Interviewer: Let's open on the surface this binder covers. The target is a DUF3293 domain-containing protein from Motilimonas, and the binder is a 72-residue minibinder.
Target sequence: MSKLQHSLWLAYQQTYFQWCQSKLHAPRFVIVTAYNPKGIVQPRYANRLAHQRLLRYLRIHRKMFSCLSGMSADGSYTELSVAVACSVREGKYIGWQFKQNAIYWIKDDQLFLESVLMGSGLAHLGLFSARCLAN
Starting binder sequence: NPSISEPELVLNLLRIAEEVLEEGPKNAEEAKERLREKFAEYAKKFNVDVDEFLEELDEQLEEYFEKISELQ

The two are predicted to dock like this:
């Protein structure tokens, strides 16, 4: 794992969230983004298009989802993301299809970060609700 | 003596790289030149070492423009 990839894994563990739509009311869900596949930086417009492709994928496969932003604690970095009511295994598959290094999953408000393309990796990050920013 | 954590640093540097690409540089050389300038300014302003990240992000910019050239 390169220096950049290792630093990204640490940064993923400090992510905060802000709902863009009504909250997803499910006891288990996954958070996936389409931004910066493999951690490779993209211009904003390309990331926005990738996000639309993710939404289209979820609609075609009839998934229940709601949109939210993932962001750094100070808000200086943000990325559009989607909370999807699905299993961890299915969430990892979606992350793999969109070439994402990792996904988040939530079970009964417990937040986990799980690697998809970065080898084995799982981190328990405490409560998801504690990382949700108010509007 | 404020310090920037490595996770915060990498996200700030990624944001800078995103801005460089969004500004619409014409080729990889122009993009890398702008990135180097912005990283040097950031490193001086915040007294941090950005060299390892700059090296990797330079490679990412080269890949980005190589991919775009395939569409021409």
């Amino acid at each position: 794992m390169s220096k950049l990839q290792h630093s990204l894994w640490l940064a993923y563990q400090q992510t905060y969230f802000q709902w863009c739509q009504s909250k997803l009311h499910a006891p288990r869900f996954v958070i996936v983004t389409a931004y910066n596949p493999k951690g490779i930086v993209q211009p904003r417009y390309a990331n926005r298009l990738a996000h639309q492709r993710l939404l289209r994928y979820l609609r075609i496969h009839r998934k229940m989802f709601s949109c939210l932003s993932g962001m750094s604690a100070d808000g200086s970095y943000t990325e559009l993301s989607v909370a999807v009511a699905c299993s961890v295994r299915e969430g990892k598959y979606i992350g793999w299809q969109f070439k994402q290094n990792a996904i988040y999953w939530i079970k009964d408000d417990q937040l986990f970060l799980e690697s998809v393309l970065m080898g084995s990796g799982l981190a328990h990050l405490g409560l998801f609700s504690a990382r949700c920013l108010a509007n | 003596n404020p310090s920037i954590s490595e996770p915060e640093l990498v996200l700030n540097l990624l944001r800078i790289a995103e801005e460089v690409l969004e500004e619409g540089p014409k080729n990889a050389e122009e993009a890398k030149e702008r990135l180097r300038e912005k990283f040097a300014e950031y490193a001086k302003k915040f007294n941090v070492d950005v060299d390892e990240f700059l090296e990797e992000l330079d490679e990412q910019l080269e890949e980005y423009f190589e991919k775009i050239s395939e569409l021409q």
Which part of the target is in play?

Designer: Two neighboring patches. One is the target's first helix, where K3, L4, S7, L8, L10, A11 and Q14 offer a mostly greasy strip with a positive charge at one end. The other is formed by loops: G39 to P43, leading into R44 and Y45, with S72 to Y77 close by. The binder lays its helices 1 and 3 across both. All of this is computed, the structures as much as the outcomes: what I report is a predicted change in binding, never a measured one.

Interviewer: The first step combines E6D/E18D/E56Y/Q60N. Could these mutations cost the binder some of its grip on the target?

Designer: Yes, the predicted grip loosens badly, so the parent sequence stays. In the parent, E6 forms a salt bridge with target K3 and an H-bond to S7, E18 lies against P43 and R44, E56 H-bonds to S2 and the backbone of L4, and Q60 H-bonds to the backbone of G39 and V41. The variant has no dependable modelled pose, so its new contacts can't be read. Three side chains get shorter and one acid becomes an aromatic; my inference is that several polar contacts suffer together, but no single mutation can be blamed.

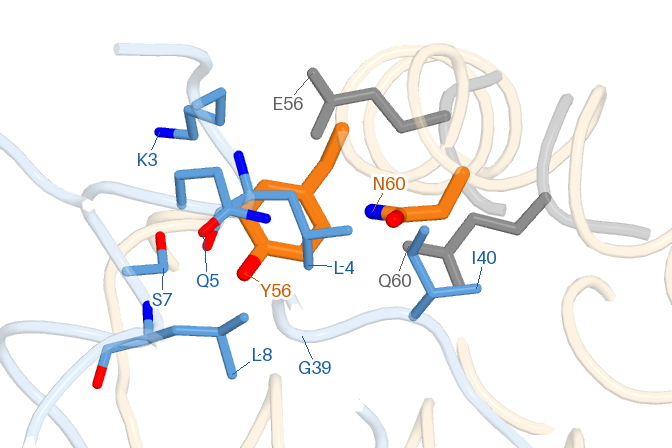
Binder mutations E56Y and Q60N, laid onto the parent's pose, with old side chains in gray, new ones in orange, and target residues K3, L4, Q5, S7, L8, G39 and I40 in blue. Here and below, any dashes link polar atoms that lie close in one sampled model; a bond that most other predictions lack is treated as absent in the text.

Interviewer: Next, E18A/L21R. Does that variant bind the target better or worse than the parent sequence?

Designer: Worse; predicted binding drops a long way, and the parent sequence stands. Both residues sit on helix 1. E18 covers target P43 and R44, while L21 rests against V41, Q42 and P43. Again the prediction settles on no reliable pose. A likely reason is that L21R puts a positive charge where a greasy side chain met V41 and P43, close to the target's own R44. E18A also removes reach, and the two effects can't be separated.

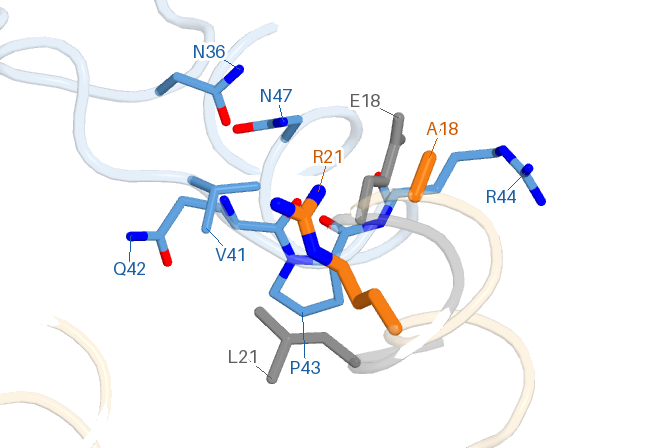
Binder mutations E18A and L21R, laid onto the parent's pose, near target N36, V41, Q42, P43, R44 and N47.

Interviewer: Then S5Y/F53D. Is the interaction likely to be reinforced?

Designer: No, it is likely undermined, and by a large margin in the prediction. The parent sequence is kept. S5, in the loop before helix 1, only grazes target Q14. F53, on helix 3, lies against K3, L4 and S7. The variant's placement is too uncertain to list contacts. I'd infer that aspartate, small and charged, is a poor replacement for an aromatic ring beside L4, even with K3 nearby, though S5Y may contribute.

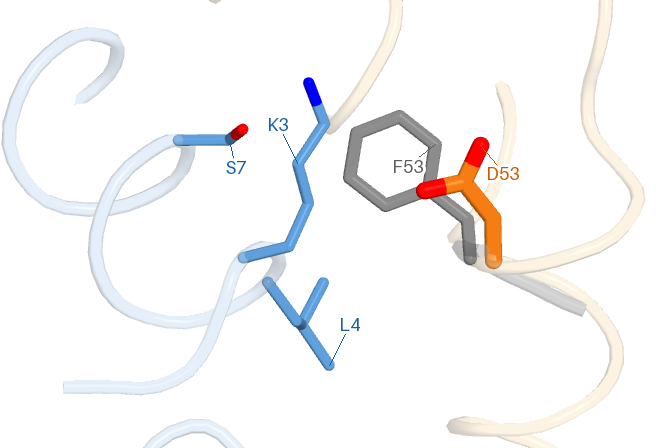
Binder mutation F53D, laid onto the parent's pose, beside target K3, L4 and S7.

Interviewer: Now E6D/N12K/E18W/E56T. Would you expect these to loosen the binder's hold?

Designer: Yes, the hold is predicted to loosen greatly, so nothing carries forward. E6 and E56 hold the polar end of the target's first helix, N12 H-bonds to target S76, and E18 covers P43 and R44. With no trustworthy pose for the variant, only the starting contacts can guide us. Shortening E6 and E56 probably weakens their polar contacts, but four mutations at once leave the main cause open.

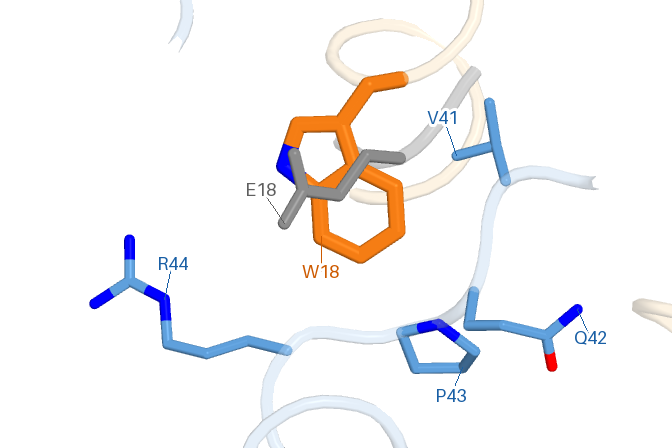
Binder mutation E18W near target V41, Q42, P43 and R44.

Interviewer: A single mutation next: P7A. Could it cost the binder some grip?

Designer: Yes, the computed grip loosens severely, and the parent sequence remains. P7 starts helix 1 and sits against target L10, A11 and Q14. Alanine is smaller but still nonpolar, so it should lose only a little surface. The contacts don't explain so large a drop, and the variant's pose is not predicted with any certainty.

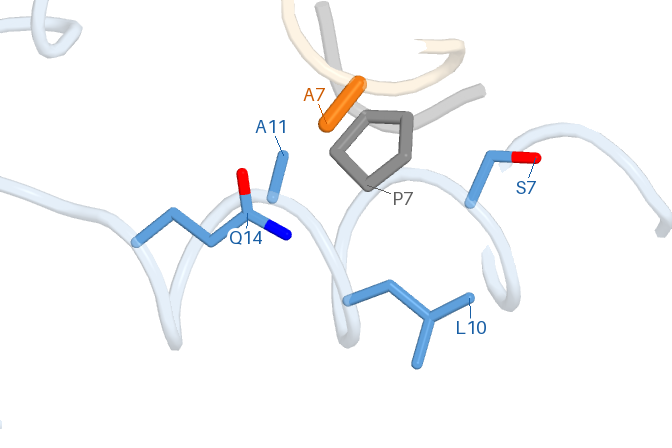
Binder mutation P7A, laid onto the parent's pose, facing target S7, L10, A11 and Q14.

Interviewer: What about V10F/E22I? Better or worse than the parent sequence?

Designer: Worse, with a large predicted drop; the parent sequence holds. V10 meets target S7 from the middle of helix 1, and E22, further along, H-bonds to the backbone of R44. The model gives no firm pose for the pair. Isoleucine can't make that H-bond or offer R44 a negative charge, which is a plausible reason. V10F adds bulk, and its share is unknown.

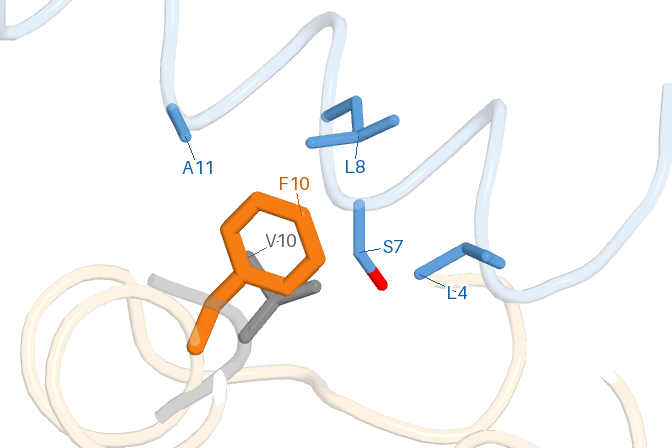
Binder mutation V10F, laid onto the parent's pose, near target L4, S7, L8 and A11.

Interviewer: And L21V/Y64S? Is the interaction likely to be reinforced?

Designer: No, likely undermined, again heavily by prediction, so the parent sequence is unchanged. L21 fills space against target V41, Q42 and P43. Y64, near the end of helix 3, covers P43 and H-bonds to Y45. Both replacements are smaller, so I'd infer lost coverage of this loop. The variant's own contacts can't be read with confidence, nor can the two mutations be ranked.

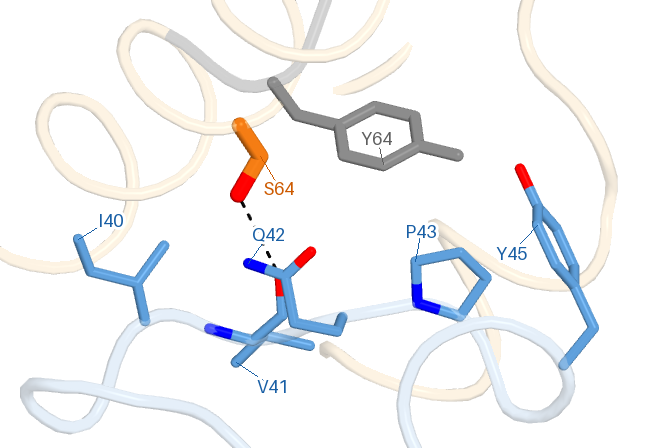
Binder mutation Y64S near target I40, V41, Q42, P43 and Y45.

Interviewer: Next, E22D/F53L. Would you expect that to loosen the hold?

Designer: No, it tightens in the prediction, and E22D/F53L becomes the new parent sequence. L53 still lies against target K3 and L4, giving up S7. D22 now makes only light contact with P43, R44 and Y45, without the H-bond E22 had. Elsewhere, V10 reaches L4 and E56 gains an H-bond to the backbone of K3, while P7 loses Q14. Leucine probably suits the greasy spot by L4 with less bulk, but the gain belongs to the pair.

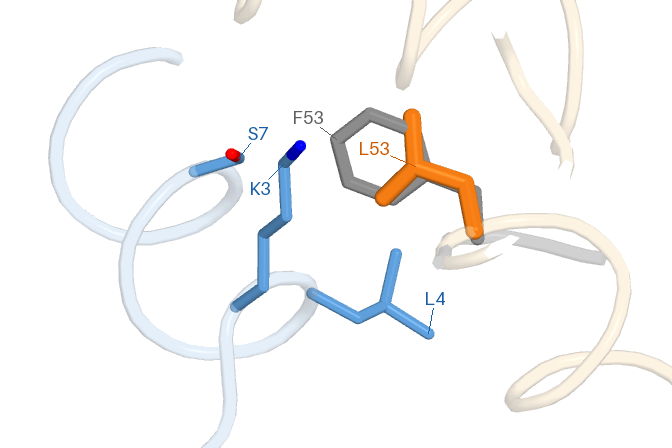
Binder mutation F53L beside target K3, L4 and S7.

Interviewer: From that parent, A17G/E18Y. Does it cost the binder grip?

Designer: Yes, the predicted grip loosens dramatically; the parent sequence stays. A17 touches target V41 from helix 1. In this parent E18 makes only faint contacts, spread over V41 to R44, N47 and Y77. No settled pose emerges for the variant. Glycine removes the methyl group facing V41 and tends to make a helix more flexible, a possible reason, with E18Y as an equally open suspect.

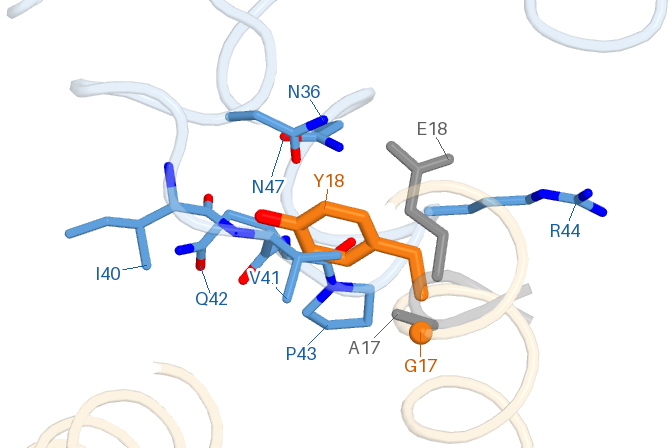
Binder mutations E18Y and A17G, laid onto the parent's pose, near target N36, I40, V41, Q42, P43, R44 and N47.

Interviewer: N12G/E18V, then. Better or worse?

Designer: Worse; modelled binding drops sharply and the parent sequence survives. N12 is now only lightly in touch with target S76, and E18's contacts are the same faint ones. The variant can't be placed reliably. Both mutations remove polar side chains from helix 1, which may hurt beside polar neighbors such as S76 and R44, but the weak starting contacts don't account for the size of the loss.

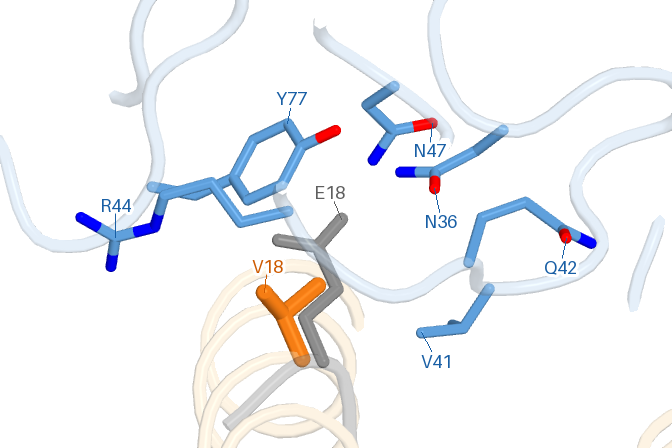
Binder mutation E18V near target N36, V41, Q42, R44, N47 and Y77.

Interviewer: Position 18 alone now: E18Q. Is the interaction likely to be reinforced?

Designer: Yes, likely reinforced, and E18Q joins the parent sequence. This is a lone mutation, so the predicted gain is its own. Q18 settles firmly against target P43 and R44, where E18 had only grazed them. P7 regains Q14, and L11 exchanges Y77 for S72. Glutamine keeps glutamate's length and polarity but drops the charge, which seems to suit this spot.

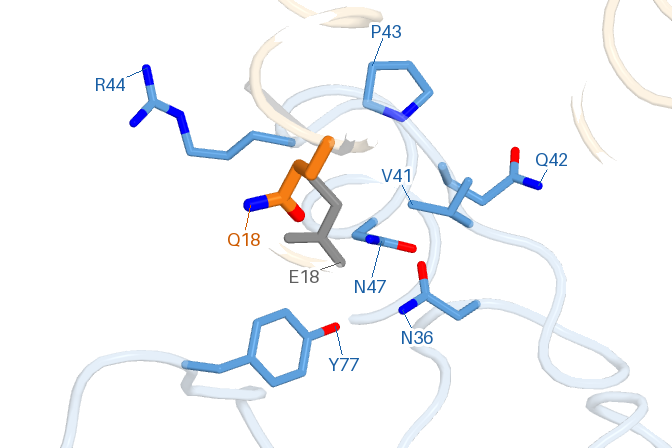
Binder mutation E18Q near target N36, V41, Q42, P43, R44, N47 and Y77.

Interviewer: Next, P7A/L14M/L57F/Q60N. Would you expect the hold to loosen?

Designer: No, it is predicted to tighten, and all four mutations carry forward. A7 keeps P7's contacts with target L10, A11 and Q14. N60 keeps the H-bonds to the backbone of G39 and V41 and still lies against I40. The clear additions are M14, which reaches L8, N36, V41 and Y77, and F57, which covers L4 and V41; E63 also meets I40. More nonpolar surface in the middle of the interface is a reasonable explanation. P7A fared badly alone in the earlier parent, so its effect appears to depend on context.

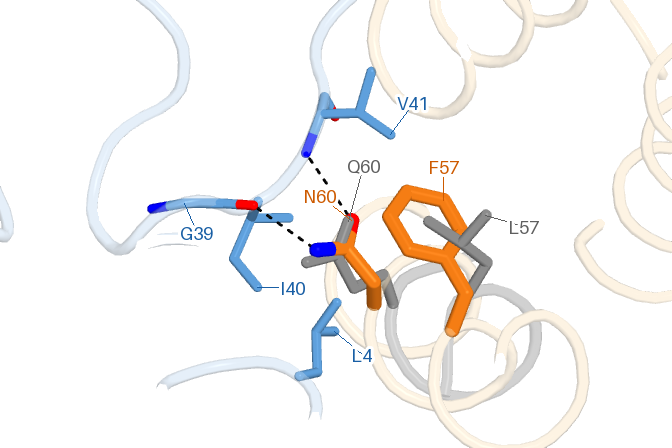
Binder mutations Q60N and L57F near target L4, G39, I40 and V41.

Interviewer: Now E6D/A7G/E63R/Y64R. Does this cost the binder grip?

Designer: No, the predicted grip stays about as before, and the parent sequence is retained. D6 loses E6's H-bond to target S7, and G7 touches its neighbors only lightly. R63 still rests on I40 but brings its positive charge near the target's K38. R64 keeps Y64's cover of Q42 and P43 and adds an H-bond to Q42. E56 gains an H-bond to S7, while M14 loses N36 and V41. Gains and losses probably offset each other.

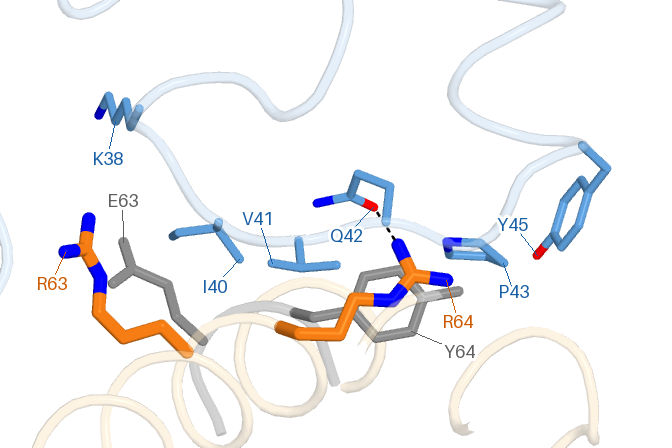
Binder mutations Y64R and E63R near target K38, I40, V41, Q42, P43 and Y45.

Interviewer: And A7P/R15E? Better or worse than the parent sequence?

Designer: Worse; predicted binding drops, though less drastically than in the earlier failures, and the parent sequence stays. P7 keeps target L10 and A11 but not Q14. R15 had covered S76 and Y77 from helix 1; E15 gives that up for a salt bridge with R44. E6 also loses its contact against S7, though V10 gains L4. I'd infer that the new salt bridge doesn't repay the lost cover of Y77, with A7P possibly adding to the cost.

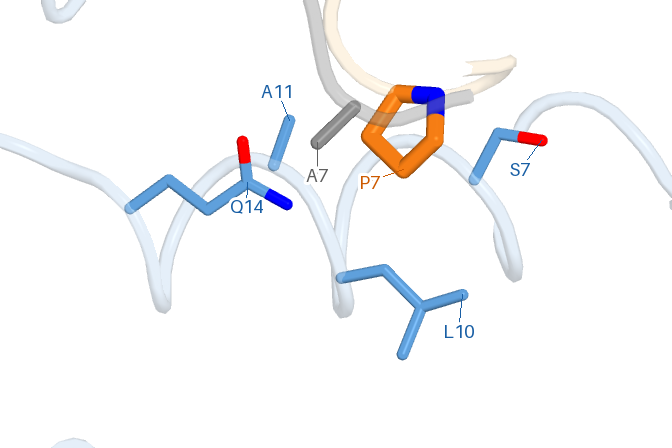
Binder mutation A7P near target S7, L10, A11 and Q14.

Interviewer: F57Y/K67E next. Is the interaction likely to be reinforced?

Designer: No, likely left as is, so the parent sequence doesn't change. Y57 keeps F57's contacts with target L4 and V41. K67 had no steady partner; E67 forms a salt bridge with K38, and E63 gains one too. Against that, M14 lets go of L8, N36 and V41. The new charge pairs, at the edge, may simply offset the lost nonpolar contact.

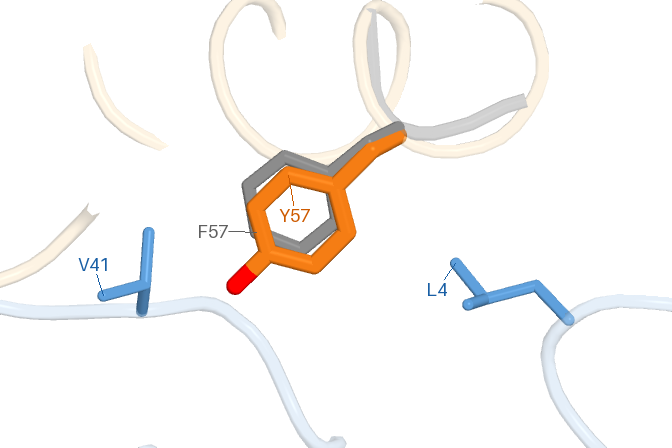
Binder mutation F57Y beside target L4 and V41.

Interviewer: Then E8Q/R15L. Would you expect a looser hold?

Designer: No, a tighter one by prediction, and both mutations enter the parent sequence. E8 had sat near target D74, negative beside negative. Q8 removes that repulsion and H-bonds to S76. L15 keeps contact with Y77 but leaves S76, and L11 loses S72. Relieving the like charges is a likely contributor, though the pair shares the credit.

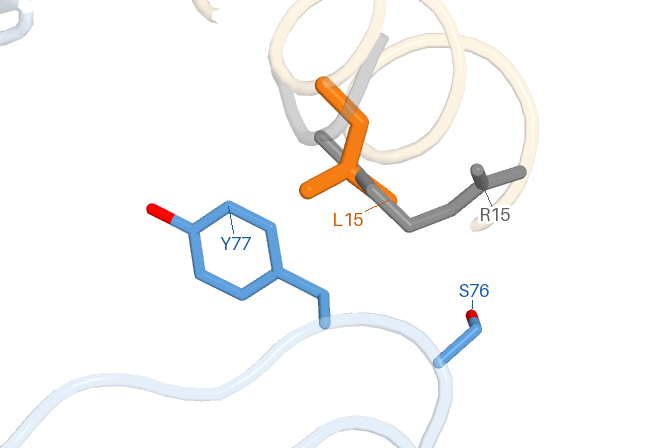
Binder mutation R15L near target S76 and Y77.

Interviewer: Back to position 18 with Q18I. Could it cost grip?

Designer: Yes, the computed grip loosens severely, and since Q18I stands alone, the loss is its own. The parent sequence keeps Q18. I18 still touches target P43 and R44 and even adds V41, while M14 loses L8. The contact list doesn't explain so large a fall; losing the polar group beside R44 is my best inference.

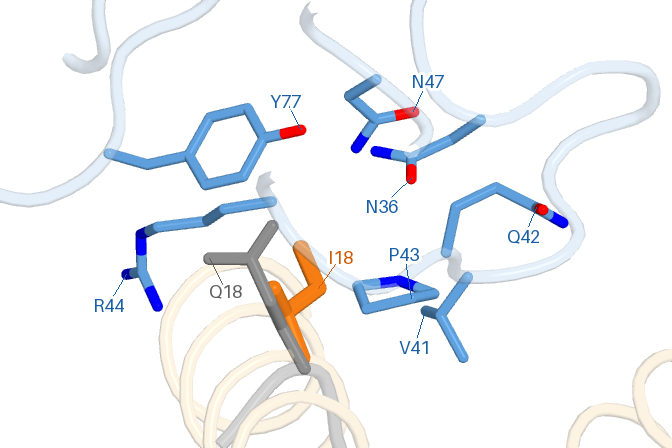
Binder mutation Q18I near target N36, V41, Q42, P43, R44, N47 and Y77.

Interviewer: And S5T/E6P/F46K/K67E? Better or worse?

Designer: Neither; predicted binding is about the same, and the parent sequence stands. P6 gives up E6's H-bond to target S7 and its contact with L10, keeping only a light touch on S7. Positions 5 and 46 make no steady contact with the target after the change. E67 and E63 both form salt bridges with K38, which may compensate for what position 6 loses.

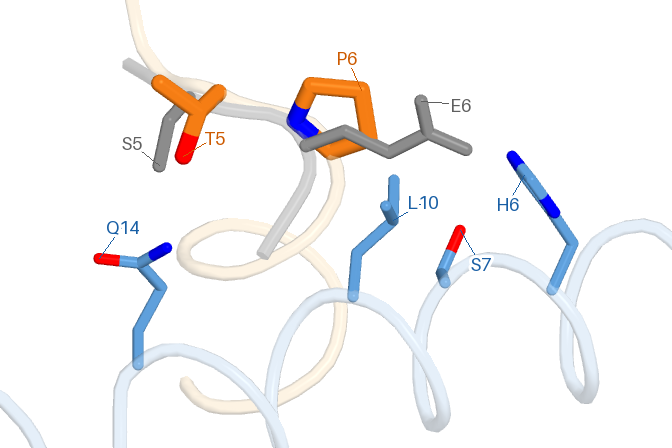
Binder mutations E6P and S5T near target H6, S7, L10 and Q14.

Interviewer: So which sequence comes out on top?

Designer: The parent that entered that step, carrying P7A/E8Q/L14M/R15L/E18Q/E22D/F53L/L57F/Q60N. It is predicted to bind far better than the start, with a confidently modelled interface.
Best binder sequence: NPSISEAQLVLNLMLIAQEVLDEGPKNAEEAKERLREKFAEYAKKFNVDVDELLEEFDENLEEYFEKISELQ

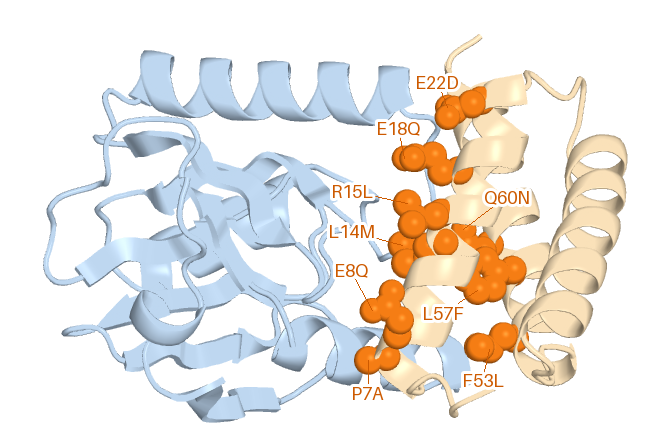
The whole complex, with the target in pale blue, the binder in pale orange, and side chains that differ from the start shown as orange spheres.

Interviewer: What does this target want from a binder?

Designer: The predictions favor nonpolar side chains along the center. L53 and F57 cover target L4, M14 reaches L8 and V41, L21 lies over V41 and P43, and L15 meets Y77. A charge at binder position 53 or 21 appears in steps that fail badly, though always with a partner mutation.

Around that center they favor polar side chains of the right length. Position 18 is the clearest case: glutamine helps by itself and isoleucine hurts by itself, while aspartate, alanine, tryptophan, tyrosine and valine all appear in failed combinations. E56 and N60 H-bond to the target's backbone, E52 pairs with K3, and D22 pairs with R44. Near D74, an uncharged Q8 looks preferable to an acid.

Some positions look more forgiving. Position 6 tolerates aspartate or proline in the later parents, within combinations, and position 64 accepts arginine there, although serine sits in a failed pair. Added acids facing K38 bring salt bridges but no predicted net gain. Position 7 calls for caution: alanine fails alone early on, yet belongs to a later improvement. So the predictions favor keeping the greasy center, matching polar groups at its rim, and retesting a mutation when its surroundings change.